# Reading a minibinder's interface, change by change

The starting design is a 92-residue helical minibinder, modelled against a bacterial chalcone isomerase domain-containing protein.

Target sequence: MPLPGWVETSASCGRGTFSLFFFDIYHAALFAPDGRYDGTAPYALKLSYMRDVSSKLIVNASVDEMRRQGINDEAKLAEWTDWMEQNFPNMQNGDDAVMVALEDGGMALYHNQIKLGKTDDPAFTKAFFSIWLADNALKPKLSRQLRGLGAG

Starting design: QRFNLREYFKGMSEDEKDDPIEFLIEFLKNKLEAFAKNHHHHSHHHITRENVKKALRELMEEAEDTDEEIDEEEFLKRLMARAMKVIREENQ

Modelled complex:
């Protein structure tokens, strides 16, 4: 299945840079068919990497953030970890990752416009996108920027 | 890019200074592991998250009283040297 045509075609819902300390890691942009995010699928998050980041780091950081946001079901976290380990690539400077929240409640993952995998699990999809989009996300200013709520 | 290390650390809360974001710690650990891999055939160093946290905290403490601008390369070199010192102290 190709990347949806509304990804990257016009103005994003919002965008910003994810940084660790003073290290800029990737530029993030959120897309939706009408350019507005209201919390309902479909929408897509595009990460444009500015540094090399290993798949192991990406998986571990994702799981750590899900736990910090309140997910305590270790059996589910282990299942989701396995999926991410199977599907997440090492990211290099210049690479794009696109995650698409699908109308069926699942998620599709693309690396440089090539589909890497799909999950039908709506709980995983919600938890995964919450890493960036929750009000209590690790980077709450970036979350607001992505959702079109302003820099504030 | 250059930055003022003291000013950056002043923006962190005391809780963040004592327990930095794990994503940052793992990112820094990966950078330091690459340095260790490239330096010596005889190295026995195993860099842990705790080594990185301690090294970072010690750098933050040193920066409190300096008005110093450094770049990323210099920061990573200092963090590496500090991490190696922490490792050596733990192996005594």
């Amino acid at each position: 299945m190709p990347l949806p045509g509304w990804v990257e075609t016009s103005a994003s819902c919002g965008r910003g840079t994810f940084s660790l300390f003073f290290f800029d890691i990737y530029h993030a942009a959120l897309f939706a068919p009408d350019g507005r995010y209201d919390g309902t699928a479909p929408y897509a998050l595009k990460l444009s990497y500015m540094r090399d980041v290993s798949s192991k780091l990406i998986v571990n950081a994702s799981v750590d953030e899900m736990r910090r946001q309140g997910i305590n079901d270790e059996a589910k976290l282990a299942e989701w970890t396995d999926w991410m380990e199977q599907n997440f690539p090492n990211m290099q400077n210049g690479d794009d990752a696109v995650m698409v929240a699908l109308e069926d409640g699942g998620m599709a993952l693309y690396h440089n416009q090539i589909k890497l995998g799909k999950t039908d699990d709506p709980a995983f999809t919600k938890a995964f996108f919450s890493i960036w989009l929750a009000d209590n996300a690790l980077k709450p200013k970036l979350s607001r920027q992505l959702r079109g709520l302003g820099a504030g | 890019q250059r930055f003022n290390l003291r000013e950056y650390f002043k923006g962190m809360s005391e809780d963040e200074k004592d327990d930095p974001i794990e994503f940052l710690i793992e990112f820094l650990k990966n950078k330091l592991e690459a340095f260790a891999k490239n330096h010596h055939h005889h190295s026995h160093h195993h860099i842990t998250r705790e080594n990185v946290k301690k090294a970072l905290r010690e750098l933050m403490e040193e920066a409190e009283d300096t008005d110093e601008e450094i770049d990323e390369e210099e920061f990573l070199k200092r963090l590496m040297a500090r991490a190696m010192k922490v490792i050596r102290e733990e192996n005594q």

The binder's first and fourth helices gather around a target loop bearing Phe21 and Phe22. Its second helix lies across the target's Leu20, Phe23 and Leu57, and binder Glu72 forms a salt bridge with target Arg51.

All structures and binding outcomes here are computed, not measured. Each trial modifies the template, meaning the best design so far.

## Trial 1: Y8A + L56F

Binder Tyr8 lies against target Phe21 and hydrogen-bonds to its backbone; binder Leu56 has no steady target contact. Is Y8A + L56F deleterious to binding?

Prediction: No, it is advantageous. Ala8 and Phe56 both touch target Phe21, and binder Glu16 gains a salt bridge to target Lys139. The ring may be better enclosed, though neither change can be credited alone. This variant becomes the template.

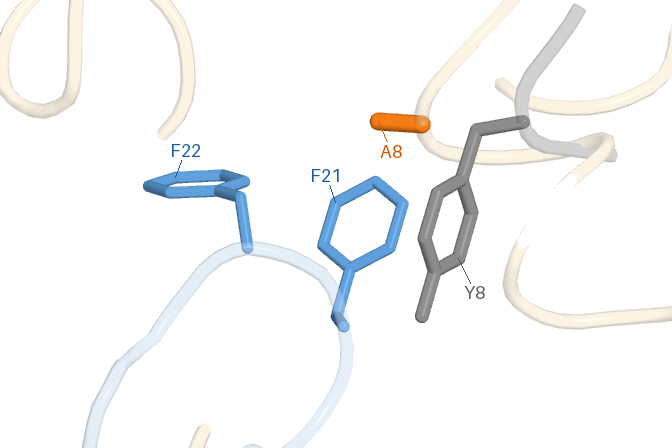
Y8A beside target Phe21 and Phe22, with the old side chain gray, the new one orange and target residues blue. Only one of the repeated predictions is pictured each time, with dashes for its possible hydrogen bonds; a bond that most other predictions lack is treated as absent in the text.

## Trial 2: F27I + F75L

Binder Phe27 contacts target Phe23, Ile25 and Arg51, while binder Phe75 meets target Phe21 and Phe22. Suppose both rings gave way to aliphatic side chains. Would this be a poorer binder?

Prediction: Yes, much poorer. Leu75 keeps its partners, but Ile27 retains only target Phe23, and binder Glu72 loses its salt bridge. Greasiness without the rings' breadth seems insufficient. The template stays.

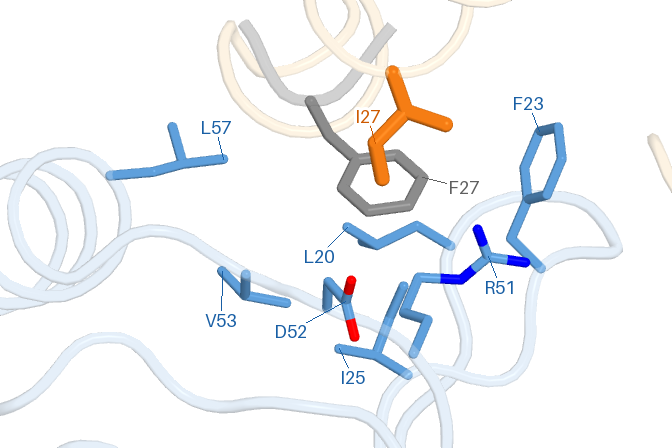
F27I with target Phe23, Ile25 and Arg51.

## Trial 3: F27V + F75A

Here the same binder rings, spanning target Phe21 to Phe23, Ile25 and Arg51, become smaller still. Does this variant hold the target more tightly?

Prediction: Seemingly not; its grip loosens greatly. The pose shifts, leaving Val27 on target Val53 and Ala75 on target Phe22. Lost bulk probably matters, but these paired changes cannot tell us which ring matters more.

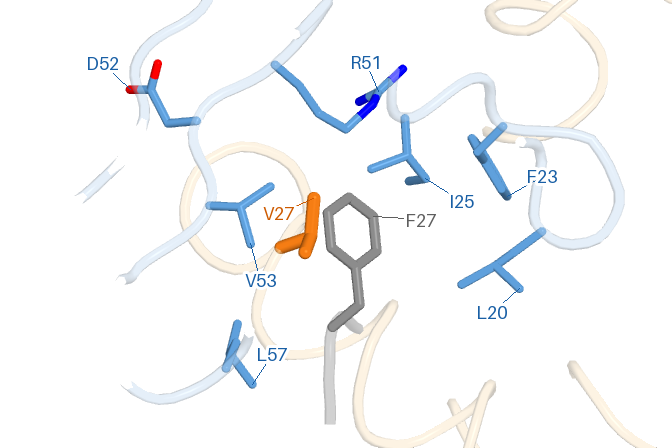
F27V with target Phe23, Ile25, Arg51 and Val53.

## Trial 4: F23P

The binder's own Phe23, in the second helix, touches target Phe18, Leu20, Leu57 and Ala61. Is proline here deleterious to binding?

Prediction: No, it is about neutral. Pro23 reaches only target Leu20, and binder Glu16 loses its salt bridge. Proline also tends to disrupt helices, so the tolerance is surprising, and the contacts do not explain it. The template keeps phenylalanine.

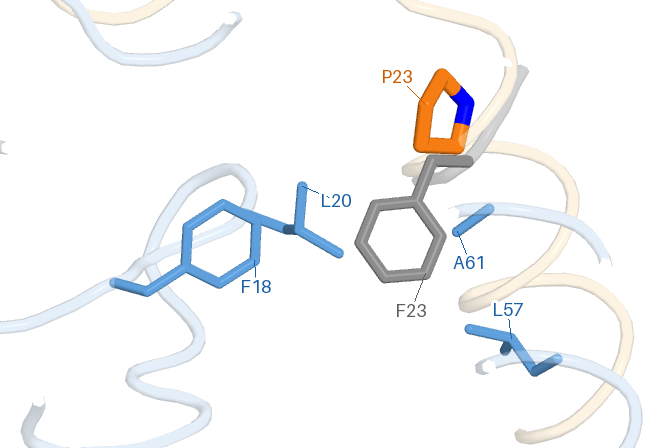
F23P with target Phe18, Leu20, Leu57 and Ala61.

## Trial 5: D19L

Binder Asp19, in the second helix, has no steady target contact. Suppose it were leucine. Would the design bind more poorly?

Prediction: No, it would bind better. Leu19 settles against target Leu20. Replacing a charge beside an oily patch with a hydrocarbon side chain probably extends the buried surface. D19L joins the template.

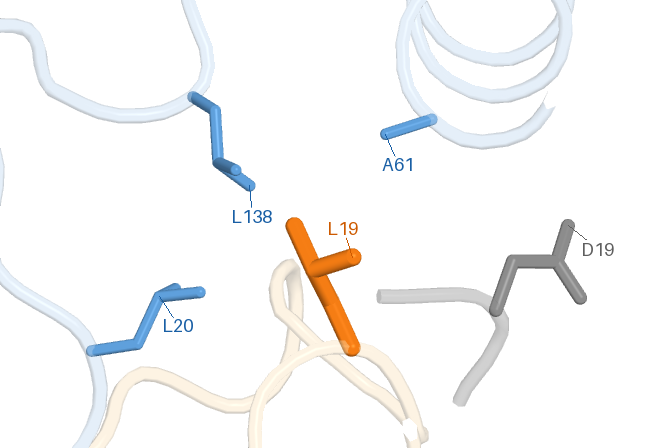
D19L near target Leu20, Ala61 and Leu138, with the old binder laid onto the new pose.

## Trial 6: F9Y

Binder Phe9, in the first helix, rests on target Phe21. Does the F9Y variant hold on more tightly?

Prediction: Seemingly not; its grip loosens. Tyr9 touches the same ring, so the contacts offer no explanation. Perhaps the added hydroxyl is costly to bury among nonpolar neighbours.

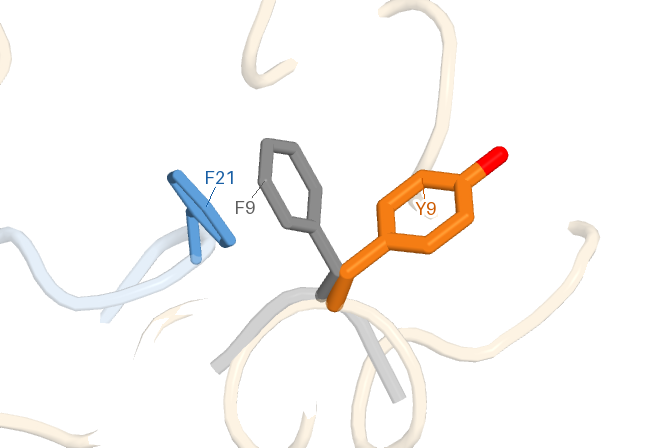
F9Y beside target Phe21.

## Trial 7: L5R

Binder Leu5, also in the first helix, only grazes target Phe21. Is L5R deleterious to binding?

Prediction: Yes, it is. Arg5 finds no steady target contact. A charge may be unwelcome at the edge of this hydrophobic cluster, or leucine may help support the binder's fold.

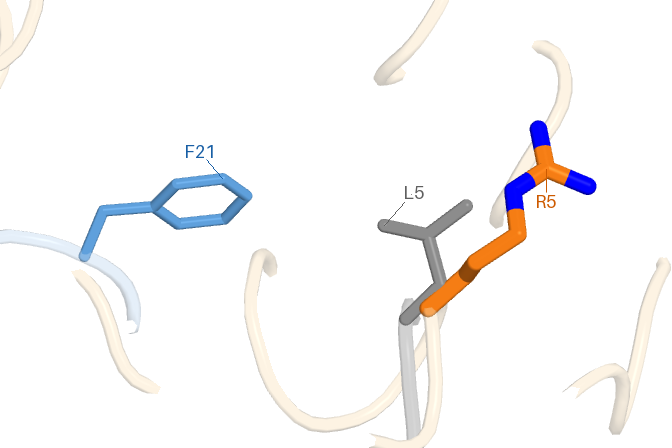
L5R near target Phe21.

## Trial 8: F56W

Binder Phe56 reaches target Phe21 from the third helix. Suppose tryptophan stood here. Would this be a poorer binder?

Prediction: No, about as good as before. Trp56 maintains the contact, and binder Glu16 adds one with target Leu20. There appears to be room for a larger ring but little reward, and Phe56 stays.

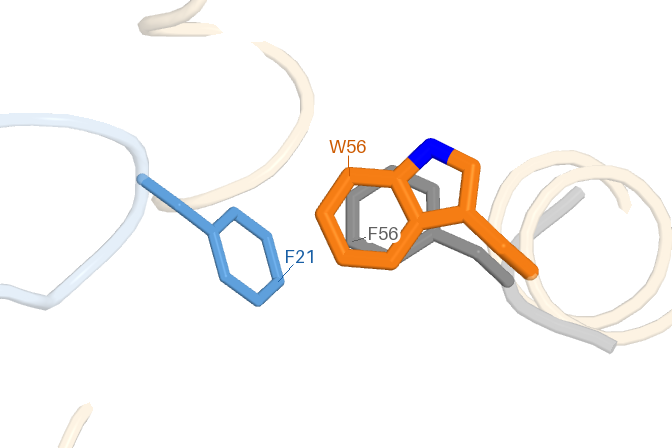
F56W beside target Phe21.

## Trial 9: E72K

Binder Glu72, in the fourth helix, leans on target Phe22 and Phe23 while pairing with target Arg51. Does the E72K variant grip more tightly?

Prediction: Seemingly not; its grip weakens sharply. Lys72 still touches both rings but puts a positive charge near Arg51. With that packing preserved, the switch from attraction to repulsion is the likely cause.

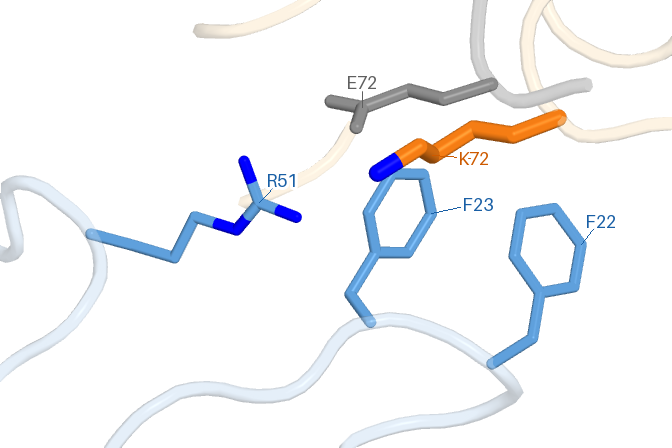
E72K with target Phe22, Phe23 and Arg51.

## Trial 10: F75R

Binder Phe75 sits against the target loop's Phe21 and Phe22. Is F75R deleterious to binding?

Prediction: Yes, severely. The modelling no longer places the binder with confidence, so no new contacts can be read. A charged group probably substitutes badly for a ring in this aromatic cluster.

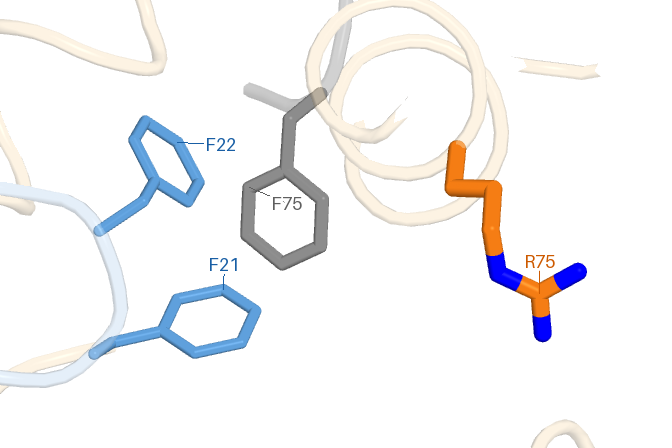
F75R near target Phe21 and Phe22, with the variant laid onto the earlier pose.

## Trial 11: E26K + F56R

Binder Glu26 hydrogen-bonds to the side chain and backbone of target Ser54 and touches target Leu57; binder Phe56 contacts target Phe21. Suppose both became positively charged. Would binding be poorer?

Prediction: Yes, far poorer, with no reliable arrangement of the complex. Lysine cannot accept hydrogen bonds as glutamate does, and arginine brings charge to a hydrophobic site. Either change, or both, could be responsible.

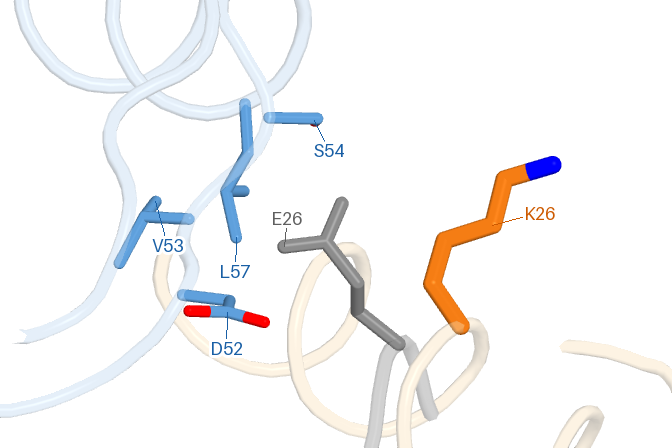
E26K near target Ser54 and Leu57, with the variant laid onto the earlier pose.

## Trial 12: E72R

Return to binder Glu72, which touches target Phe22 and Phe23 and pairs with target Arg51. Does arginine here give a tighter hold?

Prediction: Seemingly not; the hold is much looser. Arg72 keeps both ring contacts and adds a hydrogen bond to the backbone of target Phe22, but binder Phe27 loses touch with Arg51. As with lysine, a positive charge beside Arg51 probably outweighs any gains.

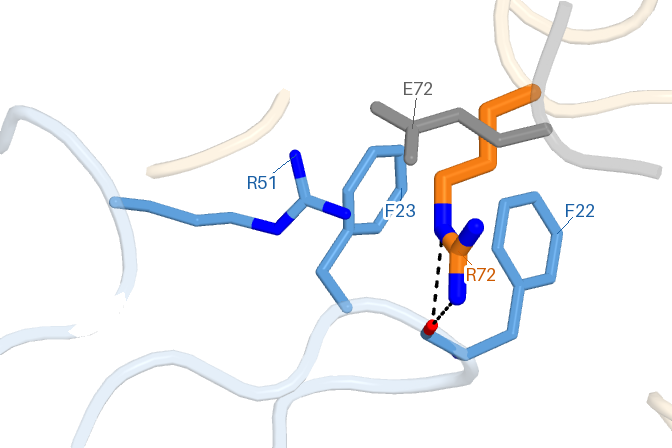
E72R with target Phe22, Phe23 and Arg51.

## Trial 13: E16H

Binder Glu16, early in the second helix, touches target Leu138 and forms a salt bridge with target Lys139. Is E16H deleterious to binding?

Prediction: Yes, it is. His16 contacts target Leu138 and Pro140, but the salt bridge is gone. The added packing apparently cannot replace the negative charge.

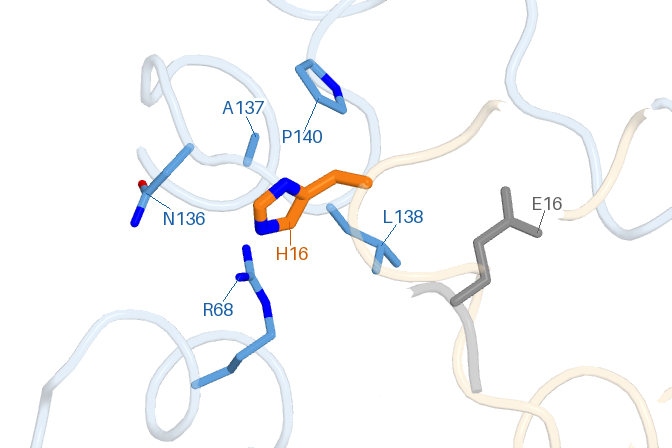
E16H near target Leu138 and Pro140, with the old binder laid onto the new pose.

## Trial 14: E16Q + L24M

Binder Glu16 engages target Leu138 and Lys139, and binder Leu24 touches target Phe23. Suppose E16Q + L24M were present. Would this be a poorer binder?

Prediction: Yes, a poorer one. Gln16 has no steady target contact, and Met24 meets target Phe21 instead of Phe23. Losing the charge would fit the histidine result, although methionine may contribute too.

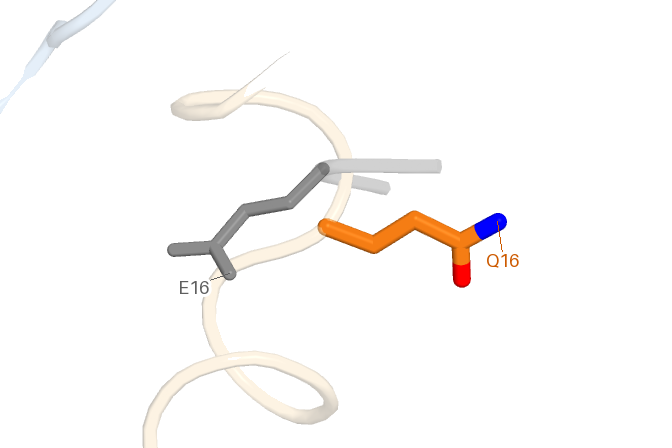
E16Q, with the old binder laid onto the new pose and no target residue close enough to draw.

## Trial 15: P20L

Binder Pro20, in the second helix, only brushes target Leu20 and Phe21. Does the P20L variant hold on more tightly?

Prediction: Seemingly yes. The new leucine nestles against target Leu20, Phe21 and Phe23. Binder Leu19 gains target Phe18, and binder Leu5 takes up contact with target Phe21 as binder Phe9 loses it. The longer side chain probably fills space that proline left open. P20L enters the template.

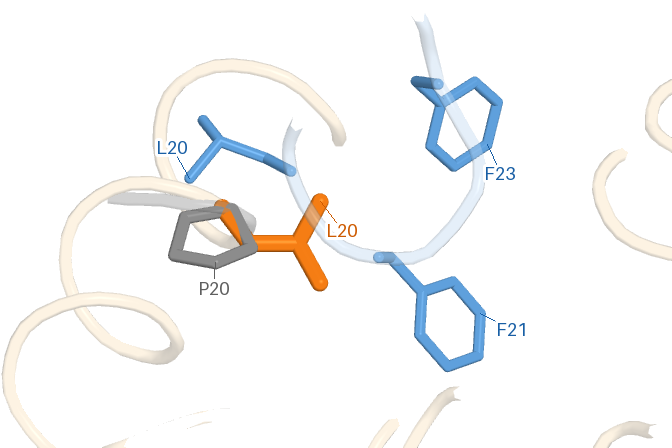
P20L with target Leu20, Phe21 and Phe23.

## Trial 16: E22A

Binder Glu22, in the second helix, makes only glancing contact with target Leu57. Is E22A deleterious to binding?

Prediction: No, it is about neutral. Ala22 is just as marginal a contact, suggesting that this glutamate contributes little to the interface. The template is unchanged.

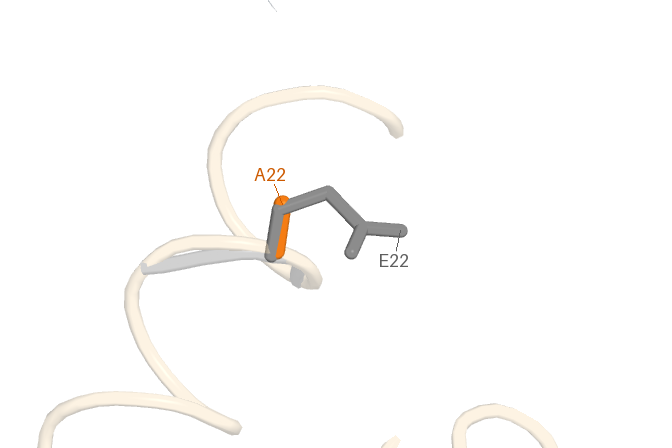
E22A, with no target residue close enough to draw.

## Trial 17: M12L

Binder Met12 touches target Phe21 from a loop. Suppose it were leucine. Would the design become a poorer binder?

Prediction: No, about as good as before. Leu12 keeps the contact. Binder Phe9 regains target Phe21 and binder Ala8 reaches target Phe22, while binder Phe56 and Met60 lose Phe21. These shifts may roughly cancel, and Met12 stays.

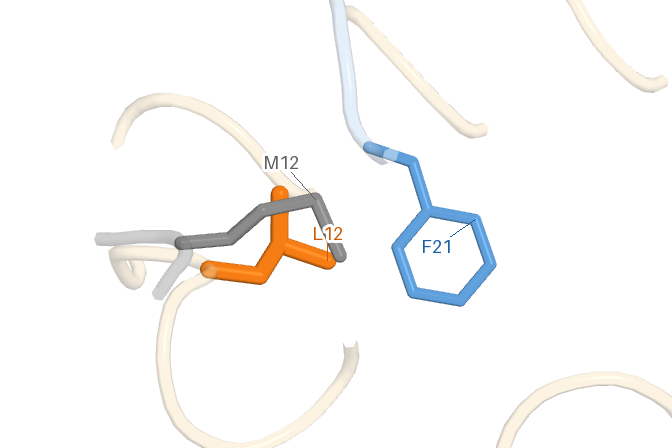
M12L beside target Phe21.

## Trial 18: F3Y

Binder Phe3, in the opening loop, lies on target Phe22. Does the F3Y variant grip more tightly?

Prediction: Seemingly not; its grip stays similar. Tyr3 preserves the contact, though binder Leu19 loses target Ala61 and binder Ile70 loses target Phe22. The hydroxyl may find more room here than at position 9. The template keeps Phe3.

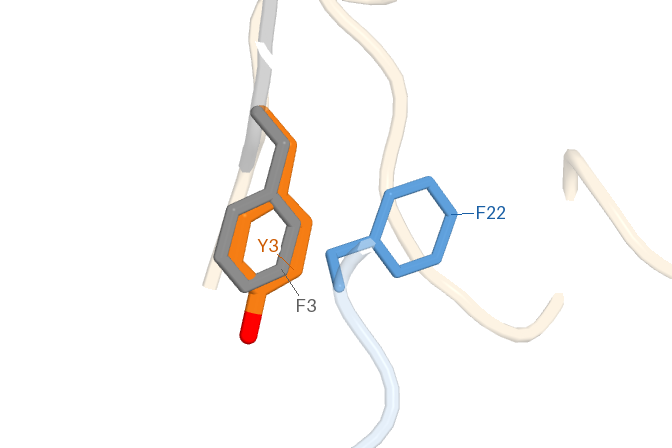
F3Y beside target Phe22.

## The best design

The overall best comes from trial 15 and carries Y8A + L56F + D19L + P20L. It is predicted to bind far better than the starting design, with a confidently modelled interface.

Final design: QRFNLREAFKGMSEDEKDLLIEFLIEFLKNKLEAFAKNHHHHSHHHITRENVKKAFRELMEEAEDTDEEIDEEEFLKRLMARAMKVIREENQ

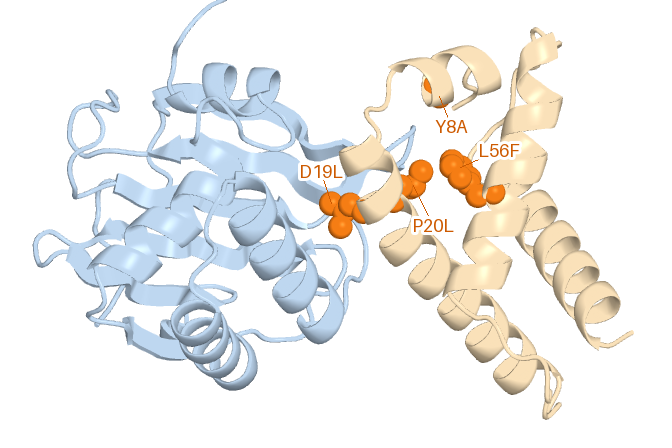
The final complex, with the target pale blue, the binder pale orange and the side chains that differ from the start as orange spheres.

## What does this target want from a binder?

The predictions favor a close hydrophobic covering for target Leu20, Phe21, Phe22 and Phe23. Leucines at binder positions 19 and 20 each improve predicted binding, apparently by adding packing where contact was slight or absent. Binder Phe27 and Phe75 are best kept as large rings, although they were only shrunk together. Binder Ala8 and Phe56 are favored as a pair around target Phe21, with tryptophan also tolerated at 56.

Around this patch, the predictions favor acidic side chains with specific partners: binder Glu72 with target Arg51, and binder Glu16 with target Lys139. Binder Glu26 at target Ser54 looks worth keeping, though it was never changed alone. The final model also pairs binder Asp15 with target Arg68, a link no trial tests.

Binder positions 3, 12 and 22 accept the changes tried, as, unexpectedly, does 23. The predictions argue against positive charge at binder positions 5, 72 and 75, or at 26 and 56 together, and against tyrosine at 9 or loss of the acid at 16.